The target was a lysozyme from an unclassified Caudoviricetes phage, and the binder was a helical miniprotein of 93 residues.

Target sequence: MSFTKVIAFEEGFRAKPYKDSLGYPTIGYGIKLANKNANIDHFECEIPEPVARMWLESHALKEEAKLCQYAWFIDQPKDVQDILVSMCYQLGLKGLLGFKKMIAALCVNDTETAAKEALDSKWARSDSPNRAQRHARVIRGESIDDVYGGLI

Starting binder: ERARLDRNFRRLVALKEKYASQASDDGLDYLERIKAYTELLKNAEISQKDAFNRVKDLARKYARALAKAGAREEGEEVLRATEEVKRQYDADN

The site was a mostly helical surface, taking in the target's N-terminus (M1 to F3), the stretch from L61 to C68, the hydrophobic F73 and I74, and the charged K78 and D82. Binder helix 2 set D26, D29 and Y30 around target K78, reached target E64 and D82 with R33, and laid Y37 and L40 against target L61. Binder helix 3 ran past target C68 and I74.

All structures and effects described here came from computation, with nothing measured experimentally. Each binder mutant was made from, and compared with, the best design up to that point, called the reference.

## Mutant 1: A36P

A36P came out far behind the starting design in the prediction. The alanine, in helix 2, had only grazed target M1 and L61, and with proline the binder could not be placed reliably. Proline probably distorted the helix that supplied most of the interface.

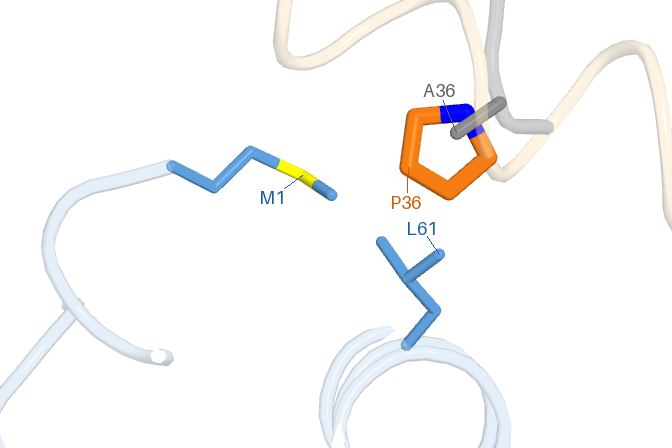
A36P laid onto the reference pose near target M1 and L61, with the old side chain gray, the new one orange and target residues blue. In every panel, a dashed line is a polar contact in that particular model; some don't hold up in repeat predictions, and the text doesn't count them.

## Mutant 2: R54Y

R54Y was expected to reduce affinity sharply. From helix 3, the arginine had rested against target E64 and C68 and formed a salt bridge with E64. The tyrosine mutant had no dependable pose, perhaps because a rigid, bulky ring could not fit so close to the target helix.

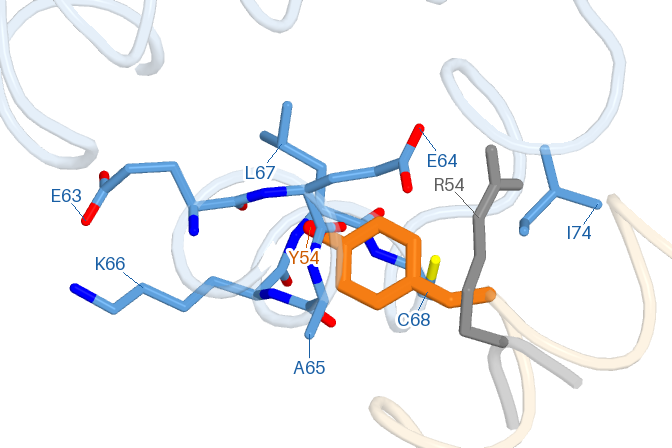
R54Y laid onto the reference pose, beside target E63 through C68 and I74.

## Mutant 3: A36Y

A36Y made a much poorer predicted binder. Where alanine had sat lightly against target M1 and L61, tyrosine left no convincing complex. Tyrosine is ordinarily tolerated in a helix, so lack of room seemed the likelier problem here.

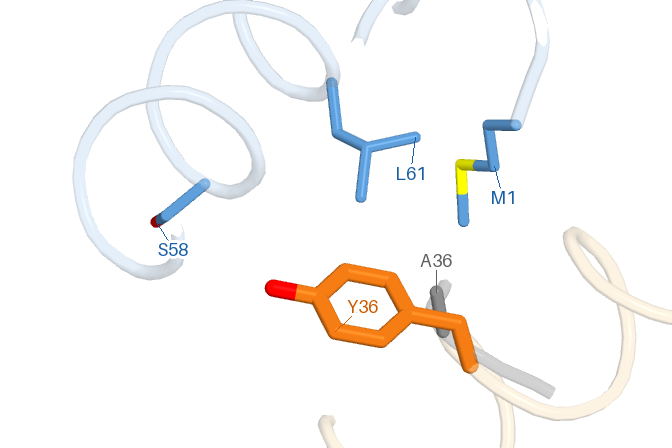
A36Y with target M1, S58 and L61.

## Mutant 4: D29N and I46L

Together, D29N and I46L were expected to hurt badly. D29, in helix 2, had formed a salt bridge with target K78, while I46, in a loop, only brushed target A65. The mutant's placement was uncertain. Losing the charge that paired with the lysine was a plausible cause, but the swaps were not tested separately.

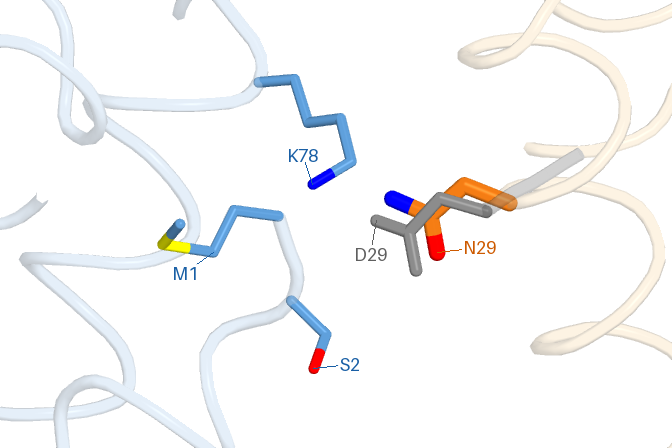
D29N with target M1, S2 and K78.

## Mutant 5: D26G

D26G fell far behind in the prediction. The aspartate had leaned on target K78 from helix 2, and no trustworthy pose emerged with glycine. Glycine offers no side chain for packing and tends to loosen helices, and either effect could have been responsible.

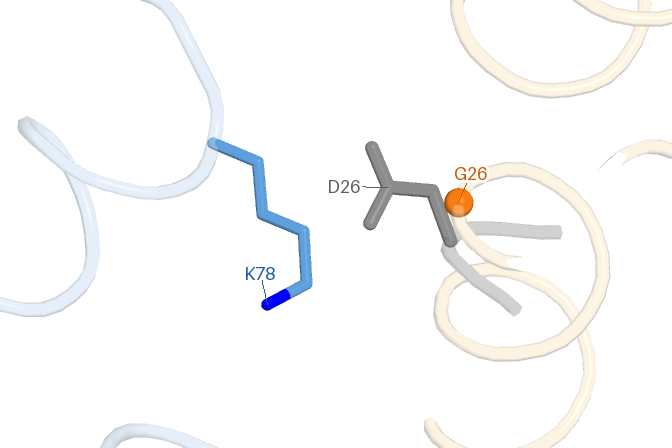
D26G beside target K78.

## Mutant 6: R54A

R54A was expected to enhance affinity greatly, and it became the reference. The swap gave up the salt bridge with target E64 and the packing against E64 and C68, leaving a methyl group against target A65. Over on helix 2, binder D29 gained hydrogen bonding to target S2, and binder R33 came to rest on target L61.

Taken with the tyrosine result, this suggested that a large residue at position 54 kept the binder from seating properly. A salt bridge can be worth less than the space its side chain occupies.

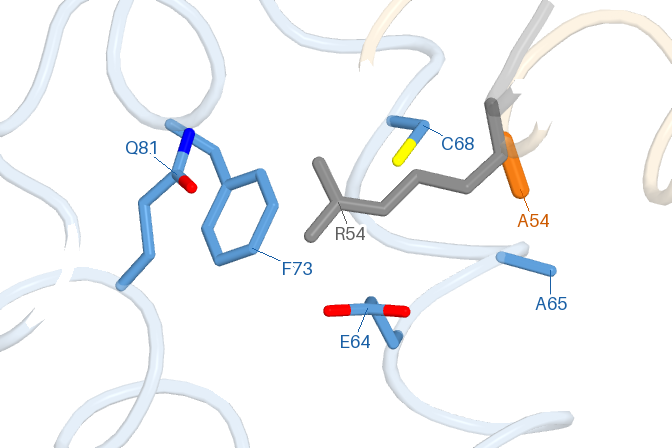
R54A among target E64, A65, C68, F73 and Q81.

## Mutant 7: Y30D

Y30D was a far poorer predicted binder than the new reference. The helix 2 tyrosine had lain against target K78, and with aspartate no reliable arrangement was found. Although an acid might seem a natural partner for lysine, this position apparently needed a broad surface against the lysine's aliphatic stem.

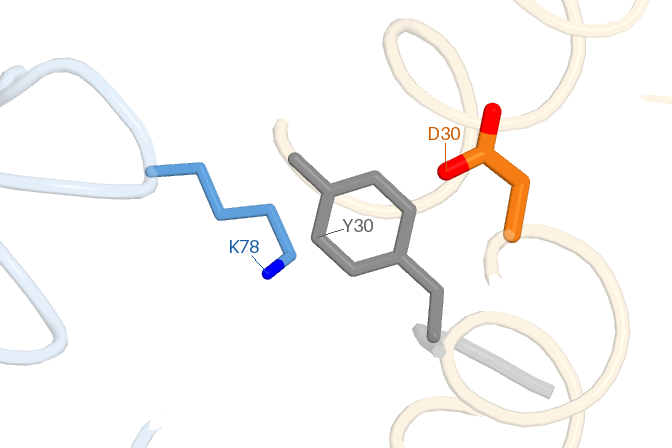
Y30D laid onto the reference pose beside target K78.

## Mutant 8: D29W

D29W was expected to reduce affinity substantially. The aspartate had touched target M1, hydrogen-bonded to the backbone and side chain of target S2, and paired with target K78. Tryptophan kept only packing against K78.

Binder D26 picked up a salt bridge to that lysine, but binder E32 lost its hydrogen bond to the target M1 backbone, and binder R33 let go of target S2 and L61. The indole seemed to disrupt the polar network around the target's N-terminus.

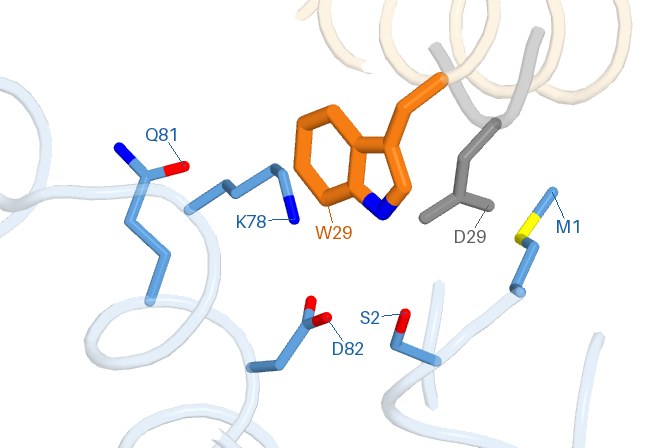
D29W with target M1, S2, K78, Q81 and D82.

## Mutant 9: D29E and A44G

D29E with A44G came out far behind in the prediction. Glutamate preserved the salt bridge to target K78 and the hydrogen bond to the target S2 backbone, but missed the serine's side chain. Binder E32 and R33 lost the same contacts as with D29W.

Loop position 44 had no steady target contact either way. The pattern suggested that even an extra methylene at position 29 was too much, though added loop flexibility from glycine could not be excluded.

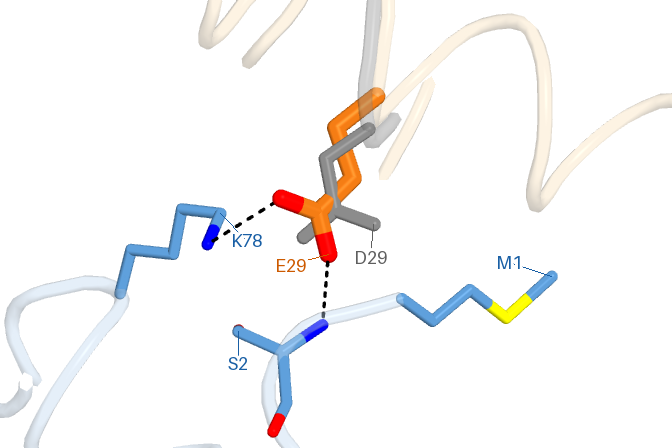
D29E with target M1, S2 and K78.

## Mutant 10: E1S and D57M

E1S and D57M together gave a better predicted binder, and both joined R54A in the reference. Binder position 1 made no lasting contact before or after. In helix 3, D57 had rested on target I74, whereas methionine reached both I74 and C68. A flexible, nonpolar side chain plausibly suited that hydrophobic patch better than a carboxylate, although neither swap was isolated.

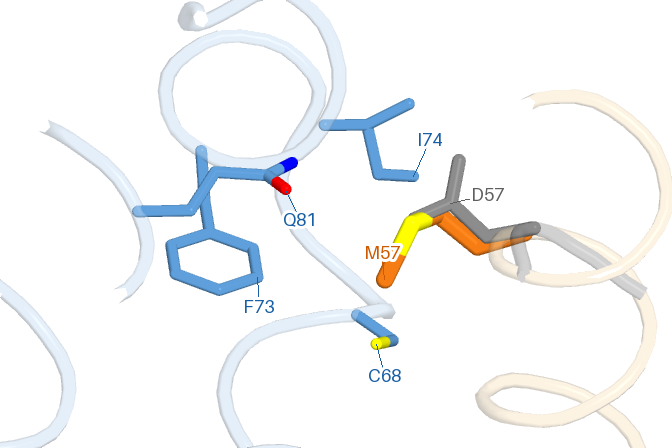
D57M with target C68, F73, I74 and Q81.

## Mutant 11: D50M

D50M left predicted affinity about the same and was not kept. Aspartate and methionine both lay against target A65 from helix 3. The added hydrophobic surface found no new partner, which may be why it made so little difference.

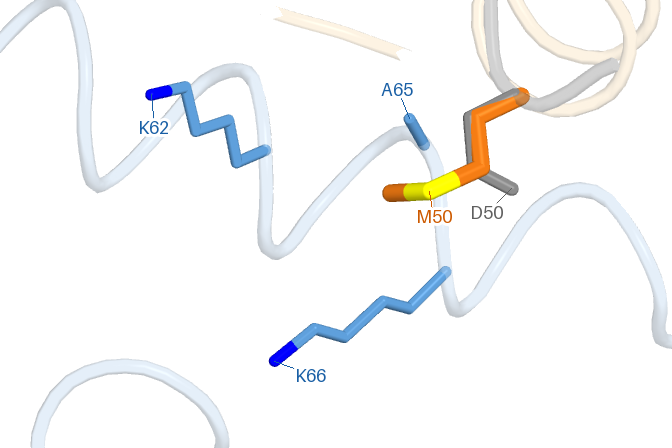
D50M with target K62, A65 and K66.

## Mutant 12: I46L and L58N

I46L with L58N came out level in the prediction, so the reference stood. Leucine 46 settled against target K62 and A65, where isoleucine had merely skimmed A65. In helix 3, asparagine 58 turned a marginal contact with target E64 into a hydrogen bond.

Binder M57 also reached target F73 and Q81, but binder Y37 lost its packing against target E64 and its hydrogen bond to the target A65 backbone. The gains and losses may have cancelled.

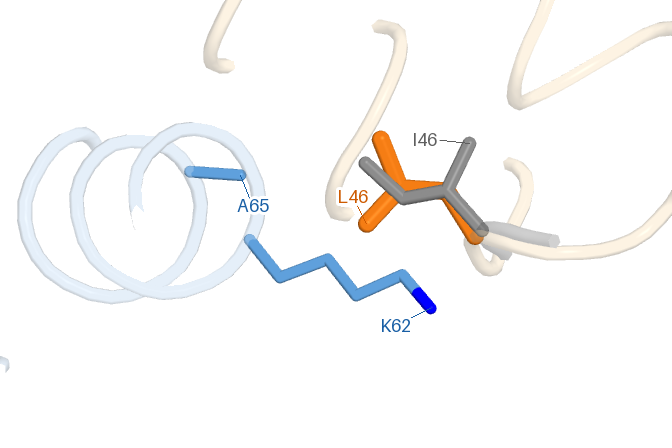
I46L with target K62 and A65.

## Mutant 13: K16L

K16L was expected to help, and it was carried into the reference. Neither lysine nor leucine at this helix 1 position made steady contact with the target, so the contacts did not explain the gain. Leucine might have stabilized the binder's own fold, but that remained conjecture.

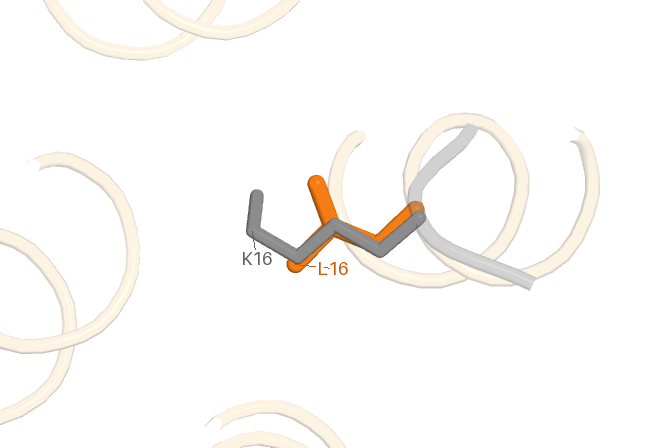
K16L, with no target residue near enough to be drawn.

## Mutant 14: D26F

D26F was expected neither to help nor to hurt, and the aspartate stayed. Phenylalanine leaned on target K78 as aspartate had. Set beside D26G on the starting design, this suggested that the position needed a side chain, for packing or helix stability, but did not need a negative charge.

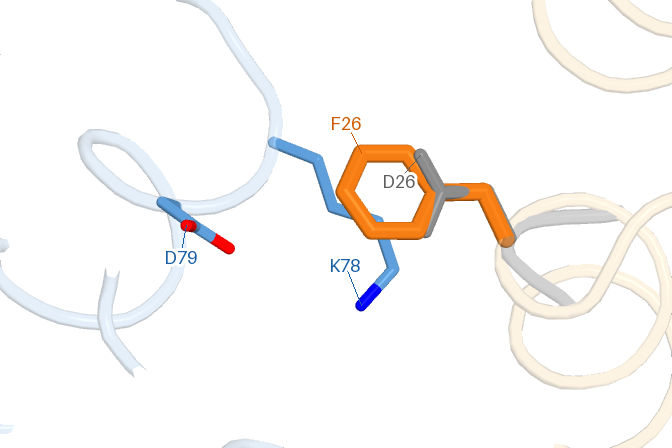
D26F with target K78 and D79.

## Mutant 15: E32M

E32M was about as good a predicted binder as the reference and was not adopted. The helix 2 glutamate had both touched target M1 and hydrogen-bonded to its backbone. Methionine retained only the packing, so the hydrogen bond appeared dispensable.

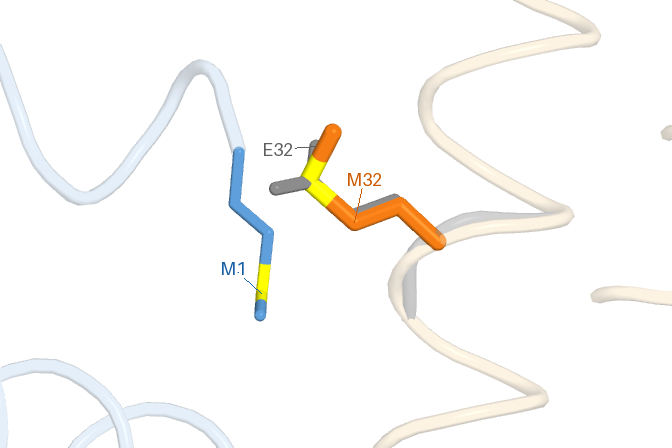
E32M beside target M1.

## Mutant 16: I46M

I46M made no appreciable difference to predicted affinity, and isoleucine was retained. Methionine replaced a glancing contact with target A65 by fuller packing against target K62 and A65, while neighbouring binder E45 lost its backbone hydrogen bond to K62. As with leucine, closer packing from this loop brought no evident net benefit.

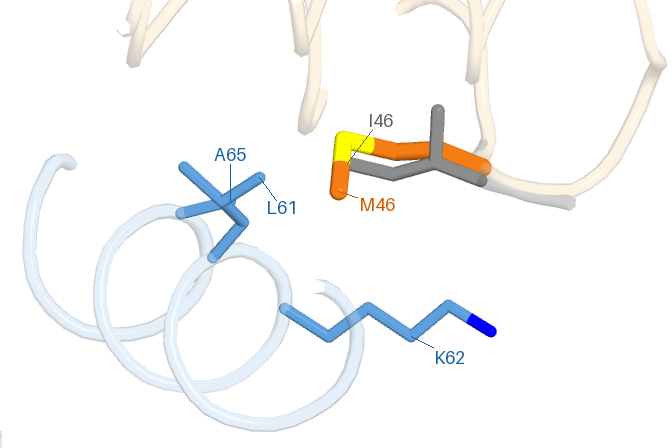
I46M with target L61, K62 and A65.

## Mutant 17: E45D

E45D ran about even with the reference in the prediction and was set aside. This loop glutamate had formed a salt bridge with target K62 in the starting design, but in the reference it hydrogen-bonded to K62 through its own backbone. Aspartate did the same, as seemed reasonable for a contact independent of side-chain length.

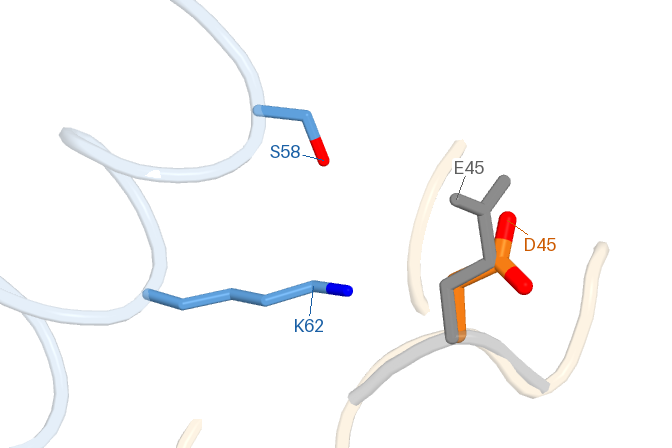
E45D with target S58 and K62.

## Mutant 18: E45P

E45P was expected to leave affinity essentially unchanged, and it was not kept. Proline lost the backbone hydrogen bond and made only faint contact with target K62. That bond evidently mattered little, and the loop accommodated a residue that position 36 in helix 2 had not.

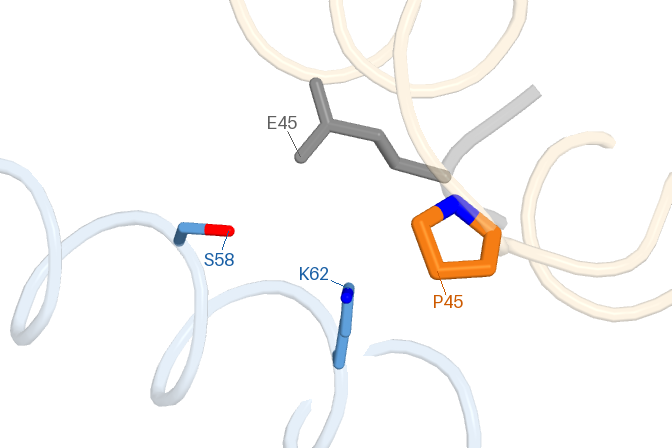
E45P with target S58 and K62.

## The design and its interface

The best design overall was mutant 13, which carried E1S, K16L, R54A and D57M. It was a far better predicted binder than the start, and its interface was modelled with confidence.

Final binder: SRARLDRNFRRLVALLEKYASQASDDGLDYLERIKAYTELLKNAEISQKDAFNAVKMLARKYARALAKAGAREEGEEVLRATEEVKRQYDADN

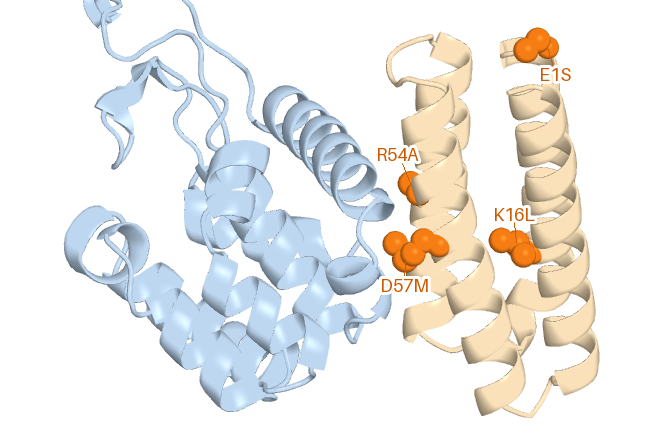
The whole final complex, with the target pale blue, the binder pale orange and the side chains that differ from the start as orange spheres.

The predictions favored an intact binder helix 2, fitted closely to the target's N-terminus and K78. That meant a short acid at position 29 to link target S2 and K78, tyrosine at 30 to lie along the lysine, a residue more substantial than glycine at 26, and a small, helix-friendly alanine at 36. Binder R33 paired with target E64 and D82, while binder Y37 and L40 covered target L61. These looked central, but they were never swapped.

On helix 3, the predictions favored a small residue at 54 against target A65, the source of the largest gain. Methionine at 57 appeared to suit target C68 and I74, though it arrived together with E1S. Binder K61, also never swapped, hydrogen-bonded to target Q81 and the backbone of target I74 and Q76. Away from the interface, leucine was preferred to lysine at 16, while the swaps at 32, 45, 46, 50 and 58 offered no predicted advantage.

The choices to avoid, by these predictions, were proline or glycine at the helix 2 positions where they were tried, an acid in place of Y30, and bulky aromatic side chains at 29, 36 or 54, where this target appeared to leave little room.